User: The target is a histidine phosphatase family protein from Verrucomicrobiota, and the binder is a 91-residue minibinder.

Target: MKKRFVLCCFLVGLAFSSSFSQSTVFIVRHAEKADDSKDAELSEAGRARAEALANMLRDSKIGVICTTEFKRTQQTAAPLAKALGLTVTTLPAENQAALVAKLRASTATSLVVGHGNTIPDIIKALGITETVNIPDSDYDNLFVVVLGEKPYLIRLHYR

Starting design: MTLEEIEELYEEMLEALRKKLRELRRKLRGRGANRPGVREGIREARRLIREVKRELRELRRIMRSPNPEKYRKEYQEKVEKLGQKVLIFLD

The predicted pose of the binder on its target:
């Protein structure tokens, strides 16, 4: 008499969730500076530009704002930071790797206020293969980098 | 990057800084100039020029040494760091 034991295995179904951490990064150059000092403040035109940036982005769900240690980048971010009640994260301008690591780790939409001649390197480090160039007189570029498996760039201009 | 390419980057920094210094000196004579701000810019441009010249002289000495390729990675890091500092000042 061979009794076959039928083992009823309760298989706990593993739910495979594919989650891609996709975050949006807004990148702008600091607004117009008042003078040529090492740590220049914004001009009157630069302060107006910072307000225009805040008006444009106030409903964009930004949860992280990054600037450099320079007044011109901090003052460009300040109206939006105030409007959103956000504390600005300051990262050394010379430490691009720290910025990129923070942006890749973030699940929130970010604003980066940087320098015109270092922003192309930041965009490249975020995985964008397009080469960008910011003319010295241009303060109106808004770069939108959508992070993810296939990052892509949208280049806009704001007033 | 080769040591020769690194040398070229230092030379490009000097050219850009000297151009900026000439612009600032013209502004110092200009109408409506923020003269204290322009003078601070001149001092900083001169400081950066001295720093770039010092690193370039050191690199050239190393390029004449018995095994210059030993220093390639070190100087690639140095030129990239100083380059970022110069680019931020120019912006």
């Amino acid at each position: 008499m061979k009794k076959r034991f039928v083992l009823c295995c309760f298989l706990v179904g593993l739910a495979f969730s594919s989650s891609f951490s996709q975050s949006t990064v807004f990148i702008v150059r600091h607004a117009e500076k008042a003078d040529d000092s090492k740590d220049a403040e914004l001009s009157e035109a630069g302060r107006a530009r910072a307000e225009a940036l805040a008006n444009m982005l106030r409903d964009s769900k930004i949860g992280v704002i990054c600037t450099t240690e320079f007044k011109r980048t901090q003052q460009t971010a300040a109206p939006l930071a105030k409007a959103l009640g956000l504390t600005v994260t300051t990262l050394p301008a010379e430490n691009q790797a720290a910025l990129v690591a923070k942006l890749r780790a973030s699940t929130a939409t970010s604003l980066v206020v940087g320098h015109g001649n270092t922003i192309p390197d930041i965009i490249k480090a975020l995985g964008i293969t397009e080469t960008v160039n910011i003319p010295d007189s241009d303060y109106d570029n808004l770069f939108v980098v959508v992070l993810g498996e296939k990052p892509y760039l949208i280049r806009l201009h704001y007033r | 990057m080769t040591l020769e390419e690194i040398e070229e980057l230092y030379e490009e920094m000097l050219e850009a800084l000297r151009k900026k210094l000439r612009e600032l000196r013209r502004k110092l004579r200009g109408r409506g100039a923020n003269r204290p701000g322009v003078r601070e810019g001149i001092r900083e441009a001169r400081r950066l020029i001295r720093e770039v010249k010092r690193e370039l002289r050191e690199l050239r000495r190393i390029m004449r040494s018995p095994n210059p390729e030993k220093y390639r990675k070190e100087y690639q890091e140095k030129v990239e760091k100083l380059g970022q500092k110069v680019l931020i000042f120019l912006d």

How does the binder sit?

Advisor: Helices 1 and 2 meet a polar target loop: binder Lys20 and Lys27 form salt bridges with target Asp36, Leu24 rests against it, and Glu40 lies against target Ser37 and Lys38. On helix 3, Gln84 hydrogen-bonds to target Asp121, while Ile88 touches target Phe70, Ala93 and His115. The binder's terminal Asp91 engages target Arg29, His30 and His115. All structures and outcomes here are computed and would need testing by experiment.

User: What does Leu90→Lys do in helix 3?

Advisor: It is expected to reduce affinity. Leucine grazes target Asn117, whereas lysine grazes target Lys33, and binder Gln84 loses its hydrogen bond to target Asp121. Positive charge may be unwelcome near another lysine. The starting design remains the incumbent, the base for the next trial.

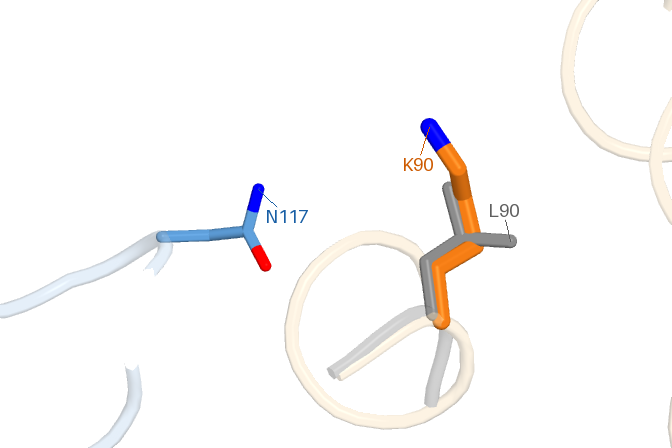
Leu90→Lys near target Asn117, with the old side chain gray, the new one orange and the target blue. Only one of the repeated predictions is pictured each time, with dashes for its possible hydrogen bonds; the description keeps to bonds found in a majority of the models.

User: And Lys81→Arg, in the same helix?

Advisor: It ranks about the same and is not kept. Neither side chain makes lasting contact with the target, which may explain the indifference.

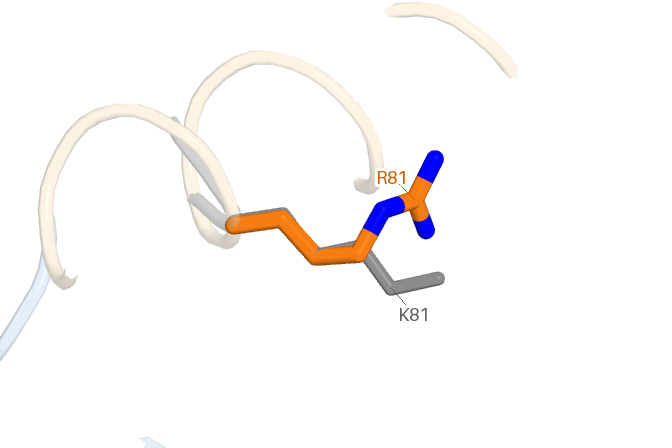
Lys81→Arg, with the old binder overlaid on the new pose and no target residue close enough to draw.

User: What about Glu40→Asp in helix 2?

Advisor: This is a predicted gain and becomes the incumbent. Glutamate lies against target Ser37 and Lys38; aspartate keeps the serine contact and hydrogen-bonds to the lysine's backbone. Binder Gly37 also gains a backbone hydrogen bond with target Ser37. A shorter side chain may let the helix settle against this loop.

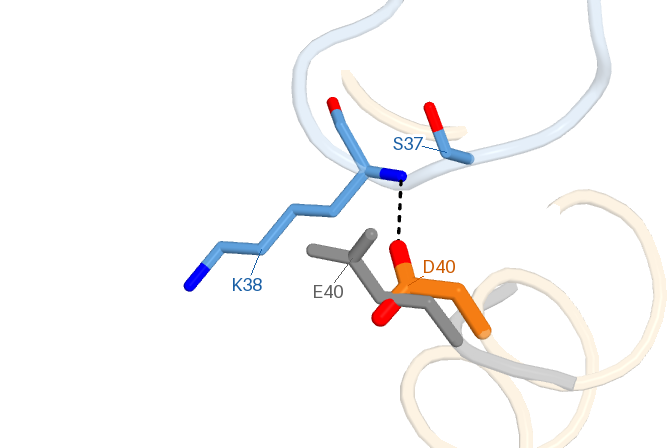
Glu40→Asp beside target Ser37 and Lys38.

User: How does Gln84→Phe fare in helix 3?

Advisor: Predicted affinity is essentially unchanged, so glutamine stays. In the incumbent it touches target Glu94. The ring also reaches target Gln96 and Thr118, without evident benefit.

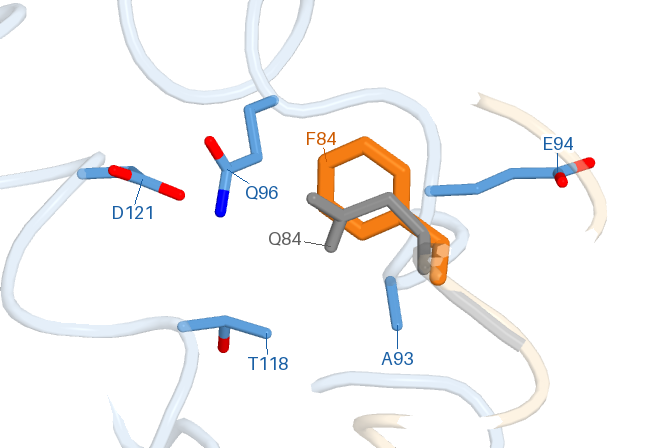
Gln84→Phe among target Glu94, Gln96, Thr118 and Asp121.

User: And next door, Lys85→Ala?

Advisor: The trial ranks level with the incumbent, which stands. Alanine gives up lysine's contact with target Glu94, as does binder Gln84, suggesting that this packing contributes little here.

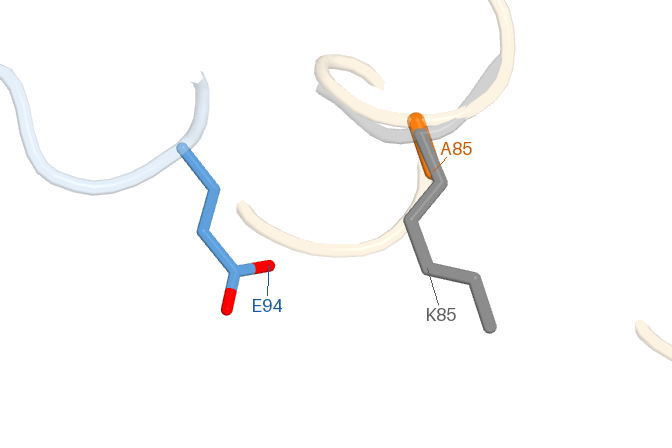
Lys85→Ala near target Glu94.

User: What happens with Lys20→Glu/Asp91→His, in helix 1 and the tail?

Advisor: The pair is a large predicted loss and is dropped. Lys20 only brushes target Asp36 in the incumbent, while Asp91 bonds to target Arg29, His30 and His115. The variant cannot be placed reliably. Repulsion from target Asp36 or loss of the terminal salt bridge could contribute, but neither substitution is isolated.

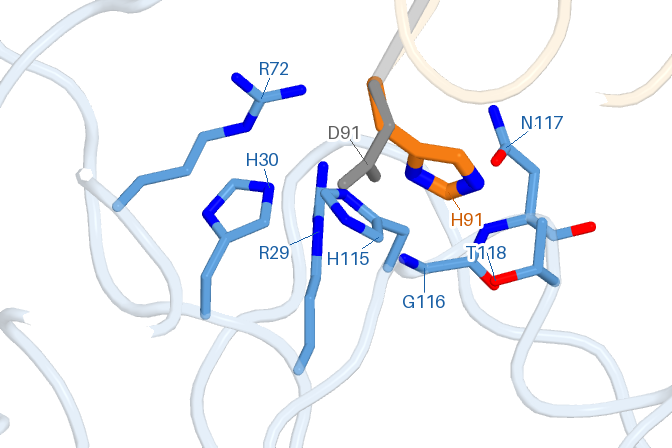
Asp91→His, overlaid on the earlier pose, near target Arg29, His30 and His115.

User: What about Gly41→Arg in helix 2?

Advisor: It ranks far lower, so glycine stays. Glycine skims target Asp36 and Ser37. Arginine presses against both and bonds to the aspartate's backbone, but brings positive charge near target Lys33. Binder Gly37 and Asp40 lose their hydrogen bonds to the loop, so crowding and repulsion are plausible causes.

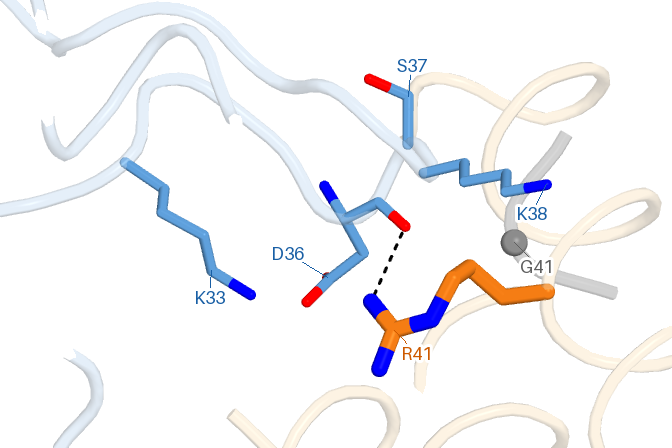
Gly41→Arg beside target Lys33, Asp36, Ser37 and Lys38.

User: And Asp91→Tyr on its own?

Advisor: Little change in affinity is expected, and aspartate is retained. Its salt bridge and histidine contacts give way to a backbone hydrogen bond with target Arg29 and packing against target Asp136. The contacts do not explain why losing that network costs so little.

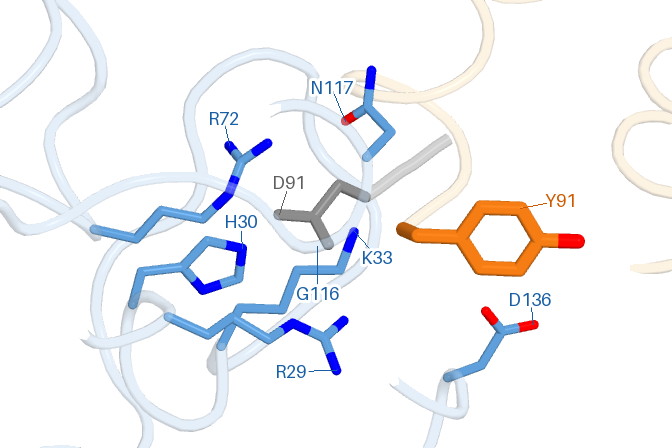
Asp91→Tyr with target Arg29, His30 and Asp136.

User: How about Lys27→Met in helix 1?

Advisor: It is expected neither to help nor to hurt, and is not adopted. The salt bridge with target Asp36 dwindles to a glancing touch. Competition from water may limit what that charge pair is worth.

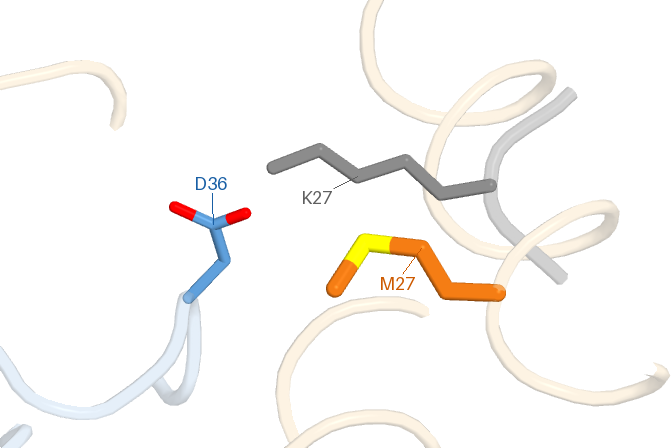
Lys27→Met beside target Asp36.

User: What does Gly37→His/Asp91→Glu do, in helix 2 and the tail?

Advisor: It ranks about the same, leaving the incumbent in place. Histidine trades glycine's backbone bond with target Ser37 for a hydrogen bond to target Asp35 and packing against both. Glutamate preserves the charge and the bonds to target Arg29, His30 and His115. The substitutions could each be neutral or could offset one another.

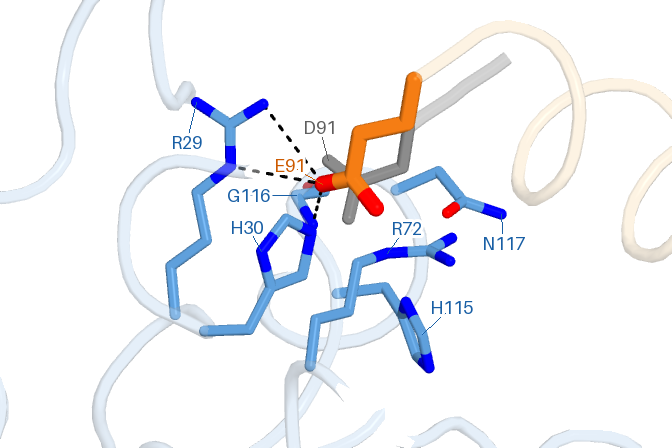
Asp91→Glu among target Arg29, His30 and His115.

User: And Leu24→Met in helix 1?

Advisor: This variant is expected to be a stronger binder and becomes the incumbent. Both hydrophobic side chains rest on target Asp36. Elsewhere, binder Ile88 gains contact with target Thr118, while binder Leu87 loses its backbone bond to target Asn117. These shifts offer no clear explanation.

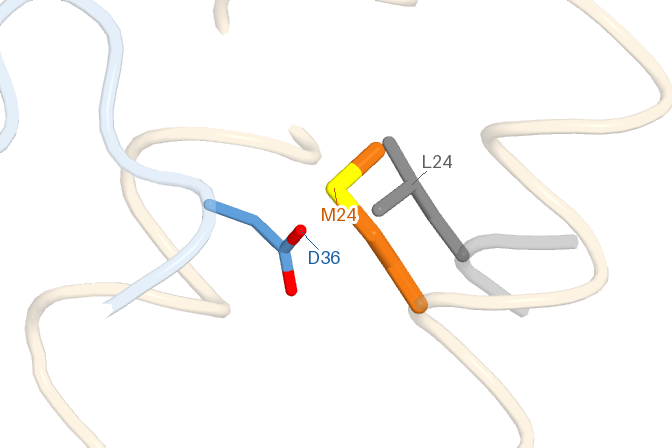
Leu24→Met beside target Asp36.

User: What comes of Asp40→Gly?

Advisor: The prediction is a tie, so aspartate stays. Glycine merely brushes target Lys38, giving up the bond to its backbone, but binder Glu44 gains a salt bridge with that lysine. This may compensate, or the earlier gain may owe more to removing glutamate's bulk than to the hydrogen bond.

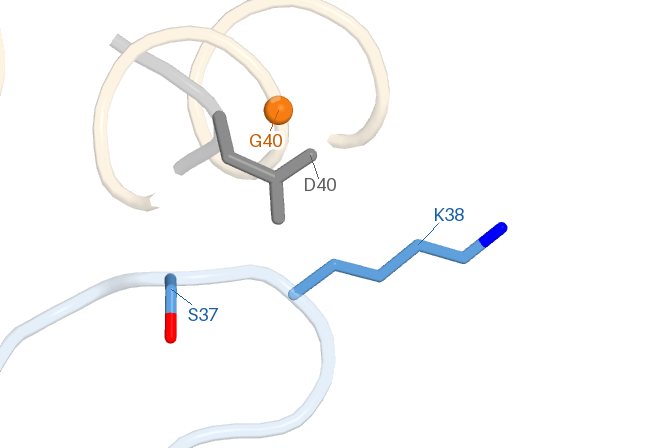
Asp40→Gly near target Ser37 and Lys38.

User: What about Gly37→Ala/Ile88→Ala, in helices 2 and 3?

Advisor: Together they are expected to enhance affinity, and both carry forward. Ala37 keeps the backbone bond to target Ser37 and adds packing there and on target Asp35. Ala88 loses isoleucine's contacts with target Ala93 and Thr118, but still touches target Phe70 and His115 and gains a backbone bond to the latter. Methyl groups may fit these spots snugly, though neither substitution can take the credit alone.

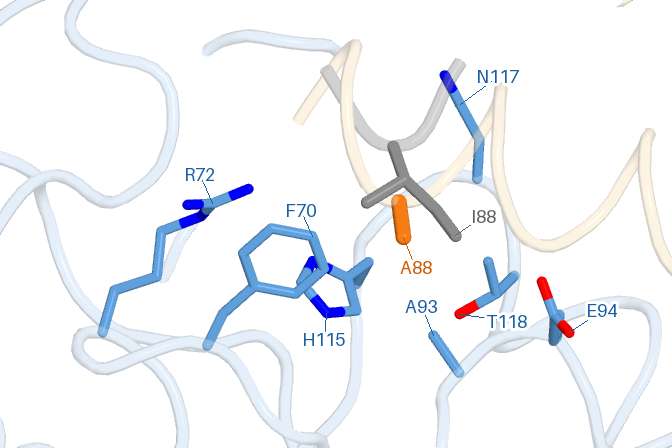
Ile88→Ala among target Phe70, Arg72, Ala93 and His115.

User: And Ala88→Lys/Asp91→Ser?

Advisor: This is expected to be a far weaker binder and is discarded. No dependable binding arrangement emerges, so the new contacts are unknown. Lysine may crowd alanine's spot against target Phe70 and His115, while serine's side chain cannot form a salt bridge with target Arg29. The trial cannot separate these effects.

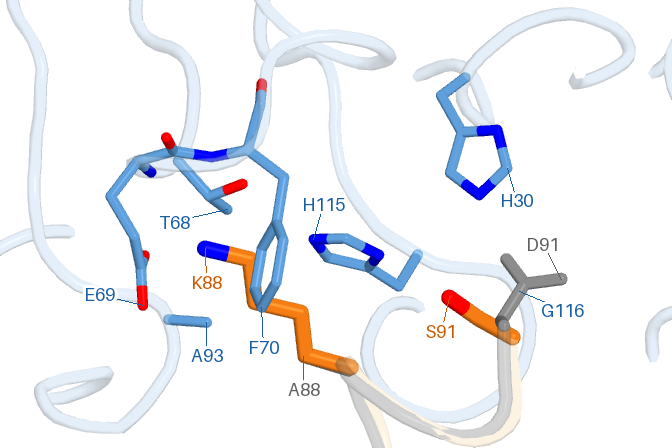
Ala88→Lys/Asp91→Ser, overlaid on the earlier pose, near target His30, Phe70 and His115.

User: How does Met24→Leu/Gln84→Phe fare?

Advisor: It ranks higher and becomes the incumbent. Met24 now scarcely reaches target Asp36, and leucine restores that packing. Phe84 replaces glutamine's hydrogen bonds to target Gln96 and Asp121 with a broad face across them, keeping contact with target Glu94 and Thr118. Binder Leu87 also regains its backbone bond to target Asn117. In earlier trials phenylalanine is neutral and methionine outranks leucine, so the benefit probably depends on the pairing or on the new alanines.

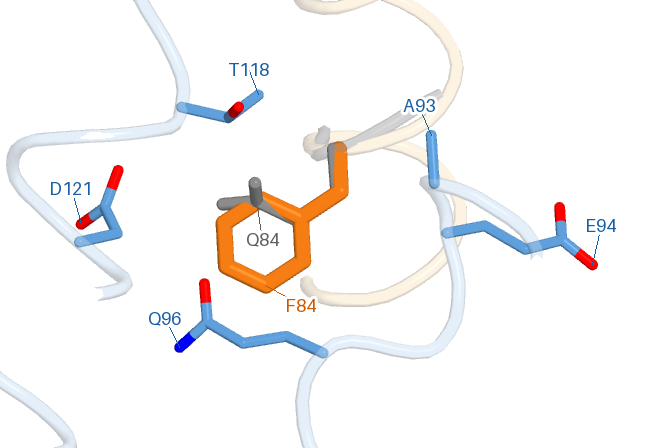
Gln84→Phe with target Glu94, Gln96, Thr118 and Asp121.

User: What does Lys81→Arg do in this background?

Advisor: Predicted affinity holds steady, and lysine stays. It now touches target Glu94, and arginine turns that contact into a salt bridge with no apparent advantage.

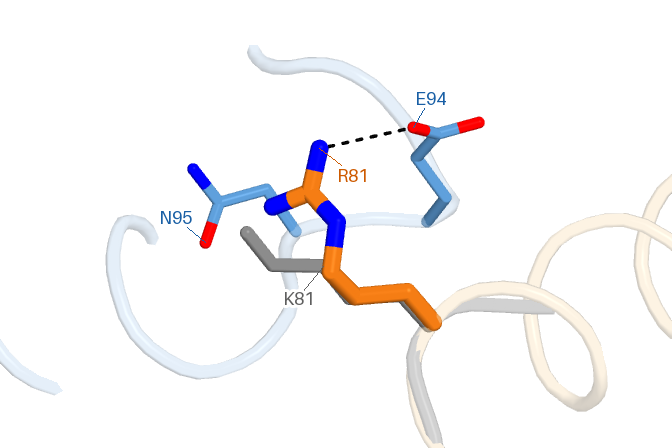
Lys81→Arg near target Glu94 and Asn95.

User: Which design is best overall, and what does this target want?

Advisor: The best carries Gly37→Ala/Glu40→Asp/Gln84→Phe/Ile88→Ala. It ranks far above the start, and its interface is predicted with confidence.

Final design: MTLEEIEELYEEMLEALRKKLRELRRKLRGRGANRPAVRDGIREARRLIREVKRELRELRRIMRSPNPEKYRKEYQEKVEKLGFKVLAFLD

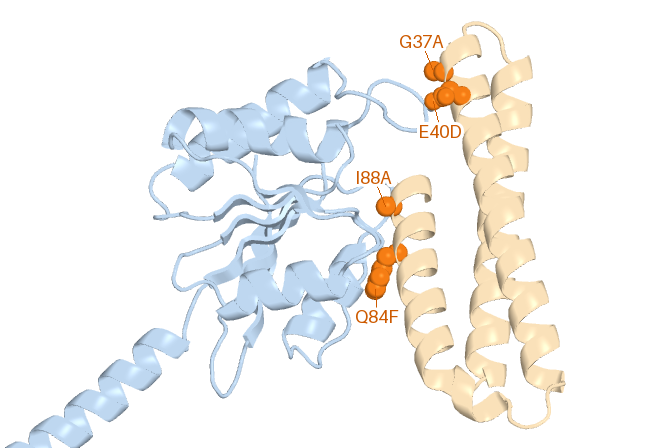
The final complex, with the target pale blue, the binder pale orange and side chains that differ from the start as orange spheres.

The predictions favor small binder residues facing the target loop from Asp35 to Lys38: alanine at 37, aspartate or glycine at 40, and glycine at 41. A hydrophobic side chain at 24 rests on target Asp36, with leucine or methionine preferred according to context. On helix 3, they favor alanine at 88 against target Phe70 and His115, and phenylalanine at 84 over target Gln96 and Thr118. The gains at 37, 84 and 88 appear only in paired substitutions.

An acid at binder position 91 complements target Arg29 and His30, although tyrosine is tolerated. The predictions argue against arginine at 41, lysine at 90, and the pairs Lys20→Glu/Asp91→His and Ala88→Lys/Asp91→Ser. Adding or removing an individual salt bridge changes little in these models, so close fit appears to be the better guide.